The target is a magnesium transporter from Halieaceae.

Target sequence: MQRTTLMLELEPRQVKALLAFTRQVSRDEVKRLLGDDVDPEAVISALEEFHWQLASSGDREALELMSRYG

Starting binder sequence: SLVERIVREAVKLKTEEEVQRLAQRVASLIKEDRIRKKVERGTAIFVATILKLKQAGQEEEAAEILGSYAEFLRNKIREDRRLQQ

In silico complex, binder last:
Amino acid sequence: MQRTTLMLELEPRQVKALLAFTRQVSRDEVKRLLGDDVDPEAVISALEEFHWQLASSGDREALELMSRYG
Amino acid sequence: SLVERIVREAVKLKTEEEVQRLAQRVASLIKEDRIRKKVERGTAIFVATILKLKQAGQEEEAAEILGSYAEFLRNKIREDRRLQQ
């Protein structure tokens, strides 16, 4: 299975906004926004990995969210 | 309690190798595979962060992360037990 690796530089406000989004987004909302062309689980799982990568880098908000919801 | 014993052990670790061994051992206490994988990865992340903060002399921050780790463990153990009913 092929995997893609990215190196990103994000501003603190971008990180905060994305973490807030990932906490609130649901499979139904992904379906409503994107229709049947996109598997909702693929989106949700990618956002979960984003959380874990931020926590691994030491991001305090990502660690807190992981302790509560991870 | 189990969580308190794990937390006391975590603060004594000095190396990344010790962190990985603790993560494997703590994860082995979890029966549900999905939860076990999260516990192993999460333990490694939380405890490595604690180790780095302590090495940098940031004891107050390390204590905050330790509290978050304890909460993470309690939640995962509770979730695992719920699935065994």
């Amino acid at each position: 299975m092929q995997r893609t690796t990215l190196m990103l530089e994000l501003e603190p406000r971008q990180v905060k906004a994305l973490l807030a989004f990932t906490r609130q987004v649901s499979r139904d909302e992904v379906k409503r926004l994107l229709g049947d062309d996109v598997d909702p689980e693929a989106v949700i799982s990618a956002l979960e990995e984003f959380h874990w990568q931020l926590a691994s880098s030491g991001d305090r908000e990502a660690l807190e969210l992981m302790s509560r919801y991870g | 309690s189990l969580v308190e014993r794990i937390v006391r052990e975590a603060v004594k670790l000095k190396t990344e190798e010790e962190v990985q061994r603790l993560a494997q051992r703590v994860a082995s206490l979890i029966k549900e595979d999905r939860i076990r994988k999260k516990v192993e990865r999460g333990t490694a992340i939380f405890v490595a962060t604690i180790l780095k903060l302590k090495q940098a002399g940031q004891e107050e921050e390390a204590a905050e992360i330790l509290g978050s780790y304890a909460e993470f463990l309690r939640n995962k153990i509770r979730e695992d037990r719920r699935l065994q009913q």

Every structure and effect described here is a computed prediction, not a measurement.

## Step 1: F72L

Problem: What happens when F72L puts a smaller hydrophobic side chain on the binder's helix 4?

Solution: The swap is predicted to be very damaging. Binder F72 rests against target W52, M66 and S67, whereas the leucine variant cannot be placed reliably on the target. Leucine probably lacks the broad, flat surface needed to span these residues. F72 stays.

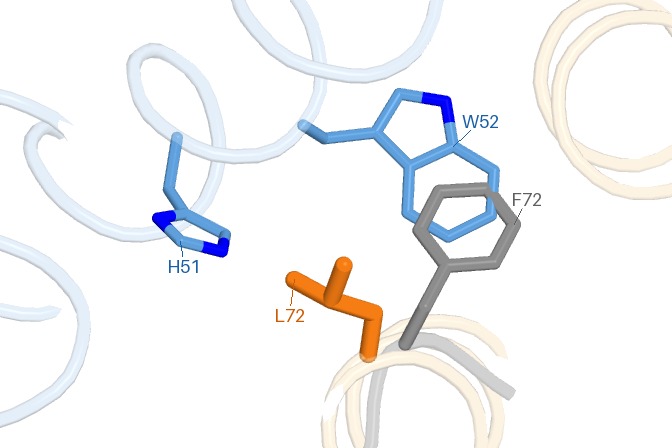
F72L near target H51 and W52, with the old binder overlaid on the new pose, the old side chain gray, the new one orange and target residues blue. Each close-up shows one of several predicted models, with close polar atoms joined by dashes; the text follows the consensus of the predictions, so the two can differ.

## Step 2: F46Y

Problem: How does the design respond when F46Y adds a hydroxyl to a ring on helix 3?

Solution: It ranks better, and F46Y enters the working design. Binder F46 lies against target L63, M66 and S67. Tyrosine keeps the packing with L63 and M66 and hydrogen-bonds to the backbone of L63 and S67. These bonds seem to outweigh two losses: binder K38's bond to the target G70 backbone, and binder I45's contact with target M66.

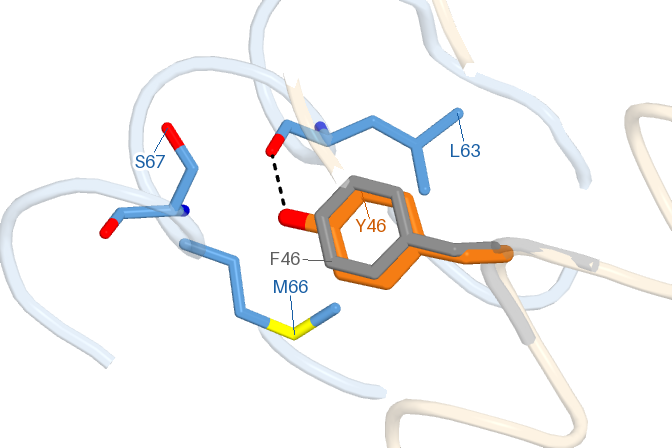
F46Y beside target L63, M66 and S67.

## Step 3: I65V

Problem: Does trimming one carbon from helix 4 with I65V matter?

Solution: The swap is predicted to be tolerated, with the rank about level. Binder I65 only grazes target R60 and L63, while valine settles against R60, so the extra carbon appears to count for little. The working design keeps I65.

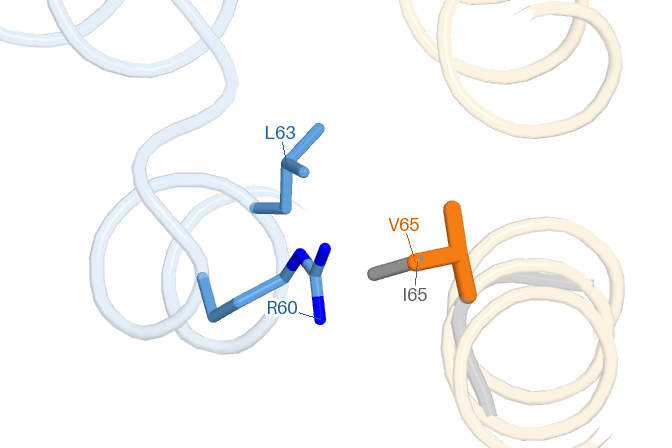
I65V with target R60 and L63.

## Step 4: G42L

Problem: G42L gives a glycine position on helix 3 a side chain. What follows?

Solution: The variant ranks far worse. Binder G42 makes only glancing contact with target W52, and with leucine no dependable arrangement of the complex emerges. Glycine may leave the clearance that lets the helix approach the tryptophan, and it is retained.

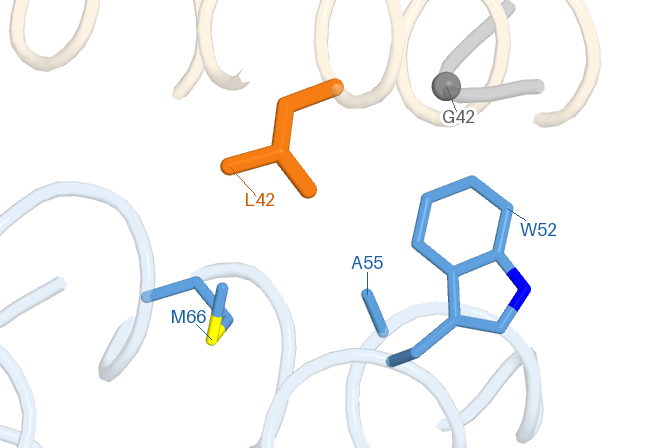
G42L facing target W52, A55 and M66.

## Step 5: I45L

Problem: What does moving a side-chain branch do, as in I45L on helix 3?

Solution: It is predicted to be damaging, so I45 remains. Both isomers touch target W52, A55 and S56, and leucine also reaches L63. Binder T49 and L53 even gain contacts with target L63 and R60, respectively. The contacts do not explain the decline.

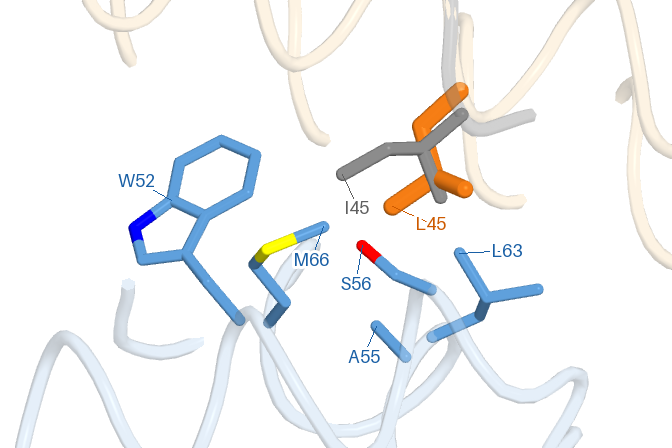
I45L among target W52, A55, S56, L63 and M66.

## Step 6: K38F

Problem: How does K38F fare, trading a charge on helix 3 for an aromatic ring?

Solution: It ranks far worse, and K38 is kept. In the working design, this lysine forms a salt bridge with target E48 and leans on target W52. Phenylalanine cannot pair with the glutamate, which may be why its complex is modelled without confidence.

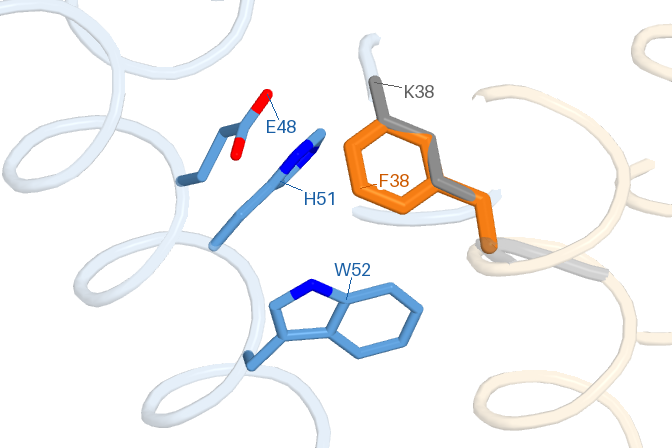
K38F near target E48, H51 and W52, with the old binder overlaid on the new pose.

## Step 7: I45F

Problem: Suppose I45F places a ring in the middle of helix 3. Where does the design rank?

Solution: Far worse than the working design, which keeps I45. Isoleucine fits against target W52, A55 and S56, but the phenylalanine variant finds no convincing placement. The ring is plausibly the wrong size and shape for that space.

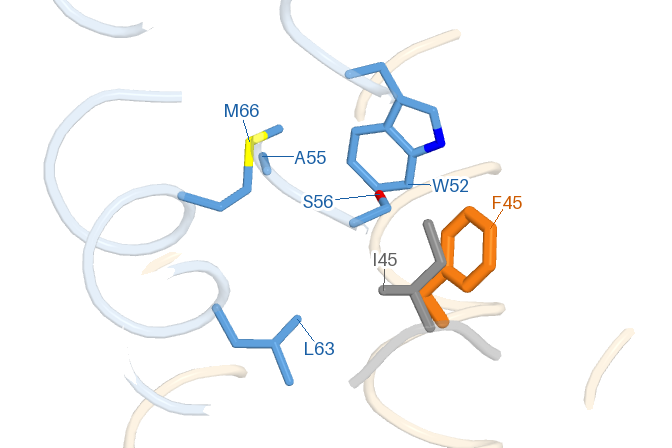
I45F with target W52, A55, S56, L63 and M66.

## Step 8: F72Y

Problem: What does an added hydroxyl do on helix 4, in F72Y?

Solution: Here it is predicted to be severely damaging. Tyrosine still meets target M66 and S67 but loses phenylalanine's contact with W52. Taken with F72L, this suggests a site suited to a full aromatic ring without a polar tip. Binder F72 stays.

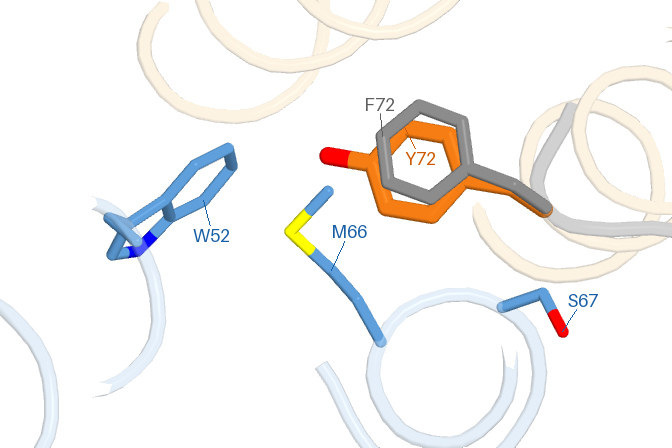
F72Y beside target W52, M66 and S67.

## Step 9: L53Y

Problem: Further along helix 3, what comes of the swap L53Y?

Solution: It is predicted to be advantageous and joins the working design. Leucine and tyrosine both merely brush target R60, so the direct contacts offer little explanation. Binder I45 does regain its contact with target M66, hinting at a small adjustment in how the helix sits.

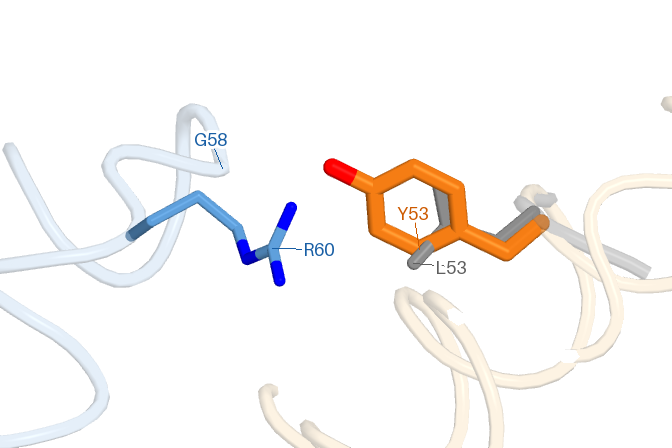
L53Y near target G58 and R60.

## Step 10: I45F

Problem: With binder Y53 now in place, how does I45F compare?

Solution: Again it ranks far worse and is set aside. Binder I45 now touches target M66 as well as W52, A55 and S56, while phenylalanine leaves the binding geometry uncertain. The same result in both backgrounds points to a local misfit.

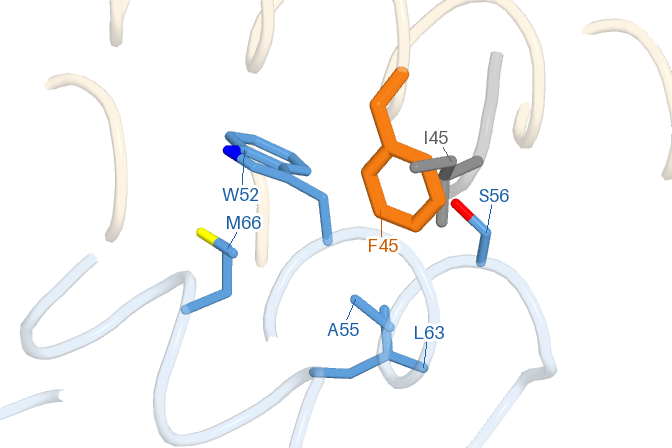
I45F amid target W52, A55, S56, L63 and M66.

## Step 11: K76L

Problem: What if K76L replaces a lysine on helix 4 with a nonpolar residue?

Solution: The design ranks worse. Binder K76 hydrogen-bonds to the backbone of target G70, a loop residue at the end of the chain, while leucine makes no lasting target contact. The missing donor is a likely cause, and lysine is retained.

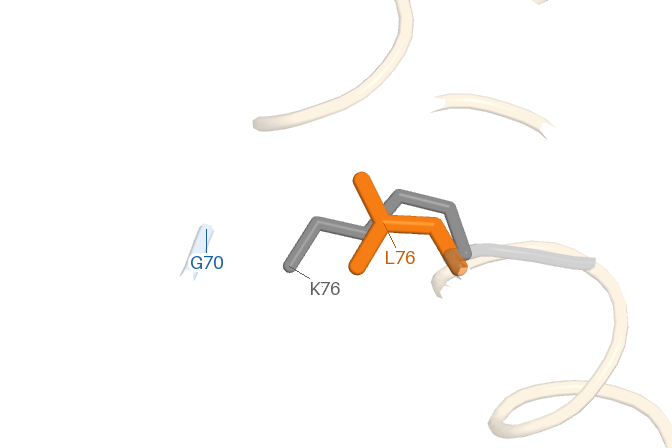
K76L and target G70.

## Step 12: K38W

Problem: How does the largest aromatic side chain do on helix 3, in K38W?

Solution: The prediction is strongly damaging. Lysine's salt bridge to target E48 and contact with target W52 give way to a complex with no trustworthy arrangement. As with K38F, a ring seems a poor substitute for a flexible, positively charged chain. Binder K38 remains.

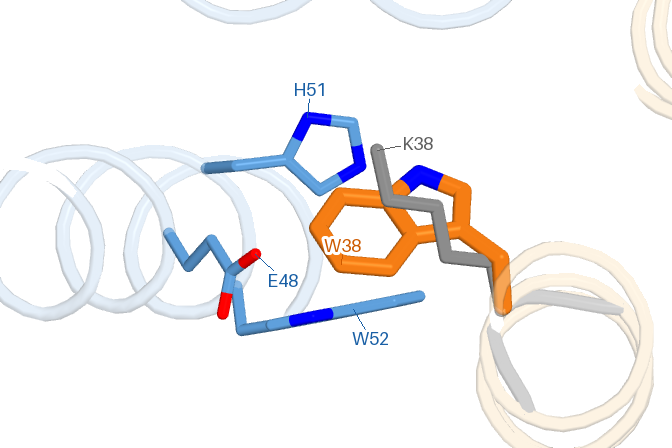
K38W near target E48, H51 and W52, with the old binder superimposed on the new pose.

## Step 13: S68Y

Problem: S68Y exchanges a small polar residue on helix 4 for a large one. What is the effect?

Solution: The variant ranks better and becomes the working design. Serine's hydrogen bond to target E64 is replaced by a ring lying against target L63 and E64. Binder Y53 also gains a hydrogen bond to target R60. The wider packing surface and the new bond may both contribute.

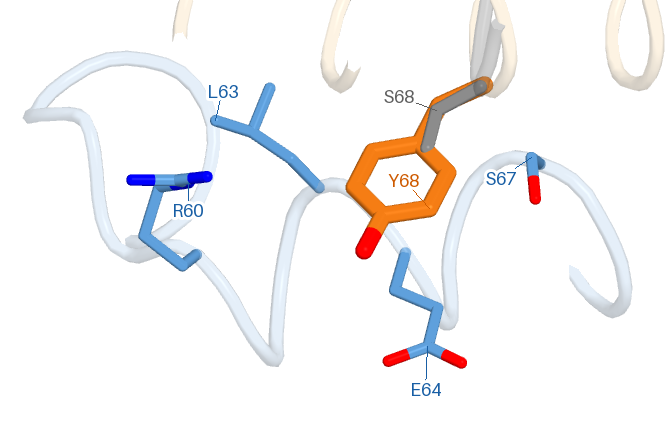
S68Y with target R60, L63, E64 and S67.

## Step 14: I65W

Problem: What happens when I65W adds bulk to helix 4?

Solution: The swap is predicted to be highly damaging, so I65 stays. Isoleucine now rests on target R60, whereas tryptophan meets target G58 and L63. New hydrogen bonds link binder K38 to the target G70 backbone, and binder Y46 and the Y68 backbone to target S67. However, binder K38 leaves target W52, and binder I45 leaves target A55 and M66. Since valine is tolerated, excess bulk probably displaces the central packing.

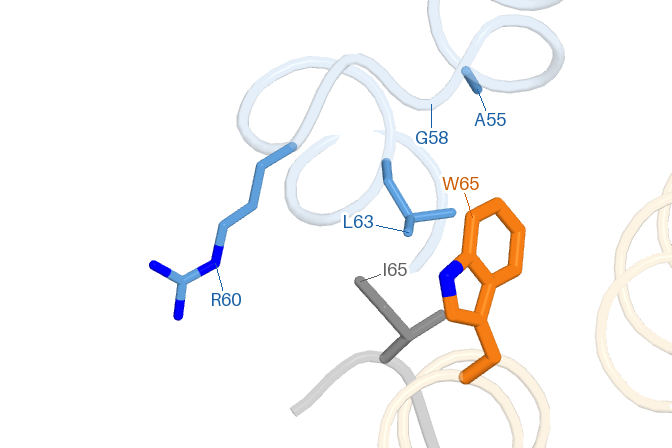
I65W among target A55, G58, R60 and L63.

## Step 15: K76N

Problem: Where does K76N rank, with a short, neutral hydrogen-bond donor on helix 4?

Solution: It ranks worse, and K76 is kept. Asparagine holds no steady contact in place of lysine's bond to the target G70 backbone, and binder K38 loses its salt bridge with target E48. Together with K76L, this suggests that lysine's reach, its charge or both matter.

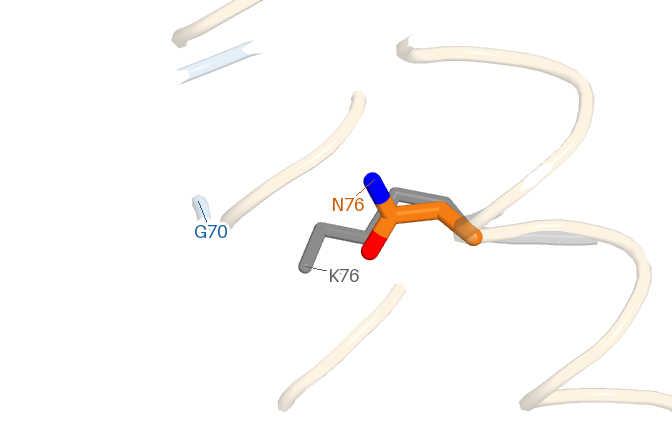
K76N beside target G70.

## Step 16: E61D

Problem: Does shortening an acidic side chain on helix 4 with E61D change anything?

Solution: The swap is predicted to be tolerated, leaving the rank essentially unchanged. Binder E61 lies against target R60, and aspartate keeps that contact while adding a salt bridge. The bridge may add little because binder E64 already pairs with this arginine. The working design retains E61.

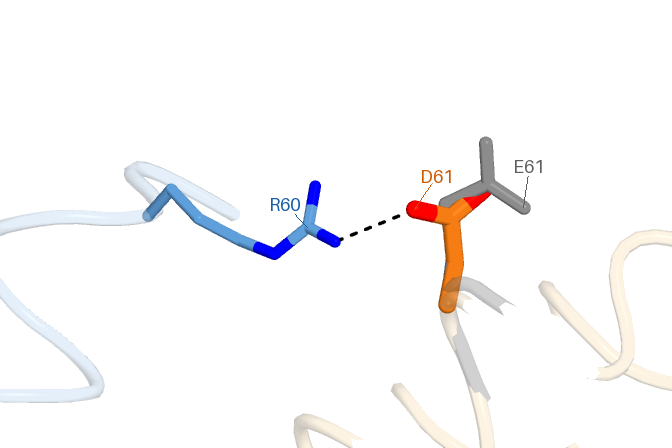
E61D next to target R60.

## Step 17: Y68I

Problem: How does a branched aliphatic side chain compare with a ring on helix 4, in Y68I?

Solution: Isoleucine ranks worse, so Y68 stays. It keeps tyrosine's contact with target E64 but not with L63. The binder backbone at positions 68 and 72 gains hydrogen bonds to target S67, yet binder E71 loses its contact with that serine, and binder Y53 its bond to target R60. Tyrosine seems to span this patch better than either isoleucine or serine.

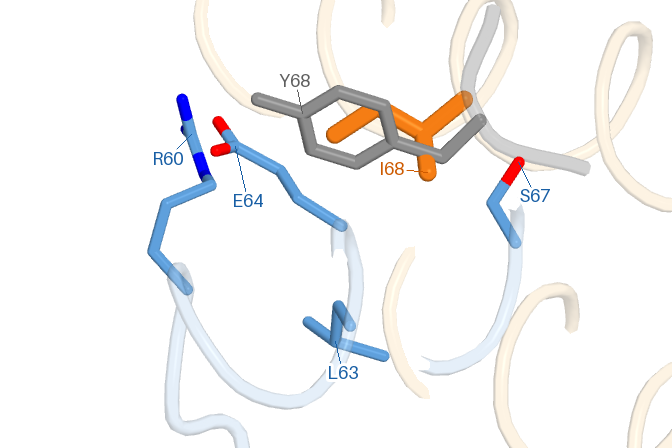
Y68I facing target R60, L63, E64 and S67.

## Step 18: I45H

Problem: What does a small, polar ring do on helix 3, in I45H?

Solution: It is predicted to be very damaging and is not carried forward. Histidine still touches target W52 and S56 but gives up A55 and M66. Binder T49 and I65 pick up target L63, while binder K38 loses target E48 and W52, and binder Y53 loses its bond to target R60. Alongside the leucine and phenylalanine results, this suggests a preference for isoleucine's particular nonpolar shape.

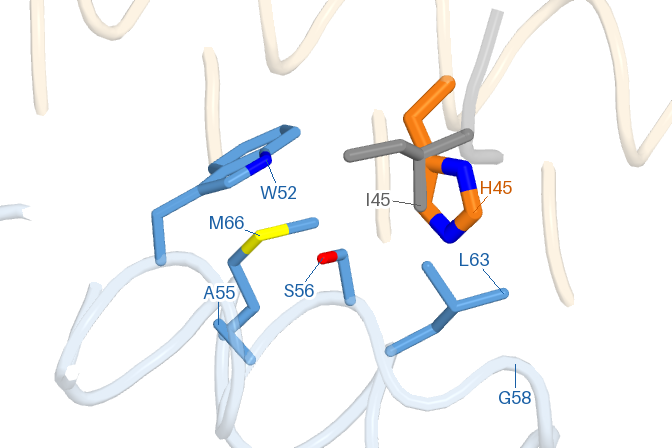
I45H among target W52, A55, S56, G58, L63 and M66.

## What the predictions favor

The best design overall carries F46Y/L53Y/S68Y. It ranks far better than the start, and its interface is predicted with confidence.

Final binder sequence: SLVERIVREAVKLKTEEEVQRLAQRVASLIKEDRIRKKVERGTAIYVATILKYKQAGQEEEAAEILGYYAEFLRNKIREDRRLQQ

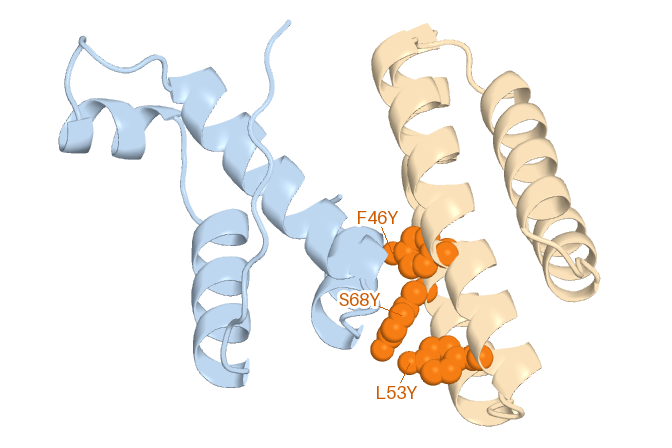
The whole final complex, with the target pale blue, the binder pale orange and the side chains of F46Y/L53Y/S68Y as orange spheres.

The predictions favor a closely fitted nonpolar center, with binder I45 and F72 both meeting target W52 and M66, and glycine kept nearby at binder position 42. Around this center, they favor tyrosine at three binder positions: 46 to bond with the backbone of target L63 and S67, 68 to cover target L63 and E64, and 53 to reach target R60.

Long, positively charged side chains suit the edges, where binder K38 pairs with target E48 and binder K76 bonds to the target G70 backbone. The model also shows salt bridges from binder R41 to target E49 and from binder E64 to target R60, plus contacts from binder E71 and N75 to target S67, though no swap tests these. Beside target R60 there is some freedom, with aspartate tolerated at binder position 61 and valine at 65.

The binder changes to avoid, by these predictions, are aromatic rings at 38, leucine at 42, tryptophan at 65, isoleucine at 68 and shorter, neutral residues at 76. At 45 and 72, even close chemical relatives rank worse, so isoleucine and phenylalanine are the side chains to keep.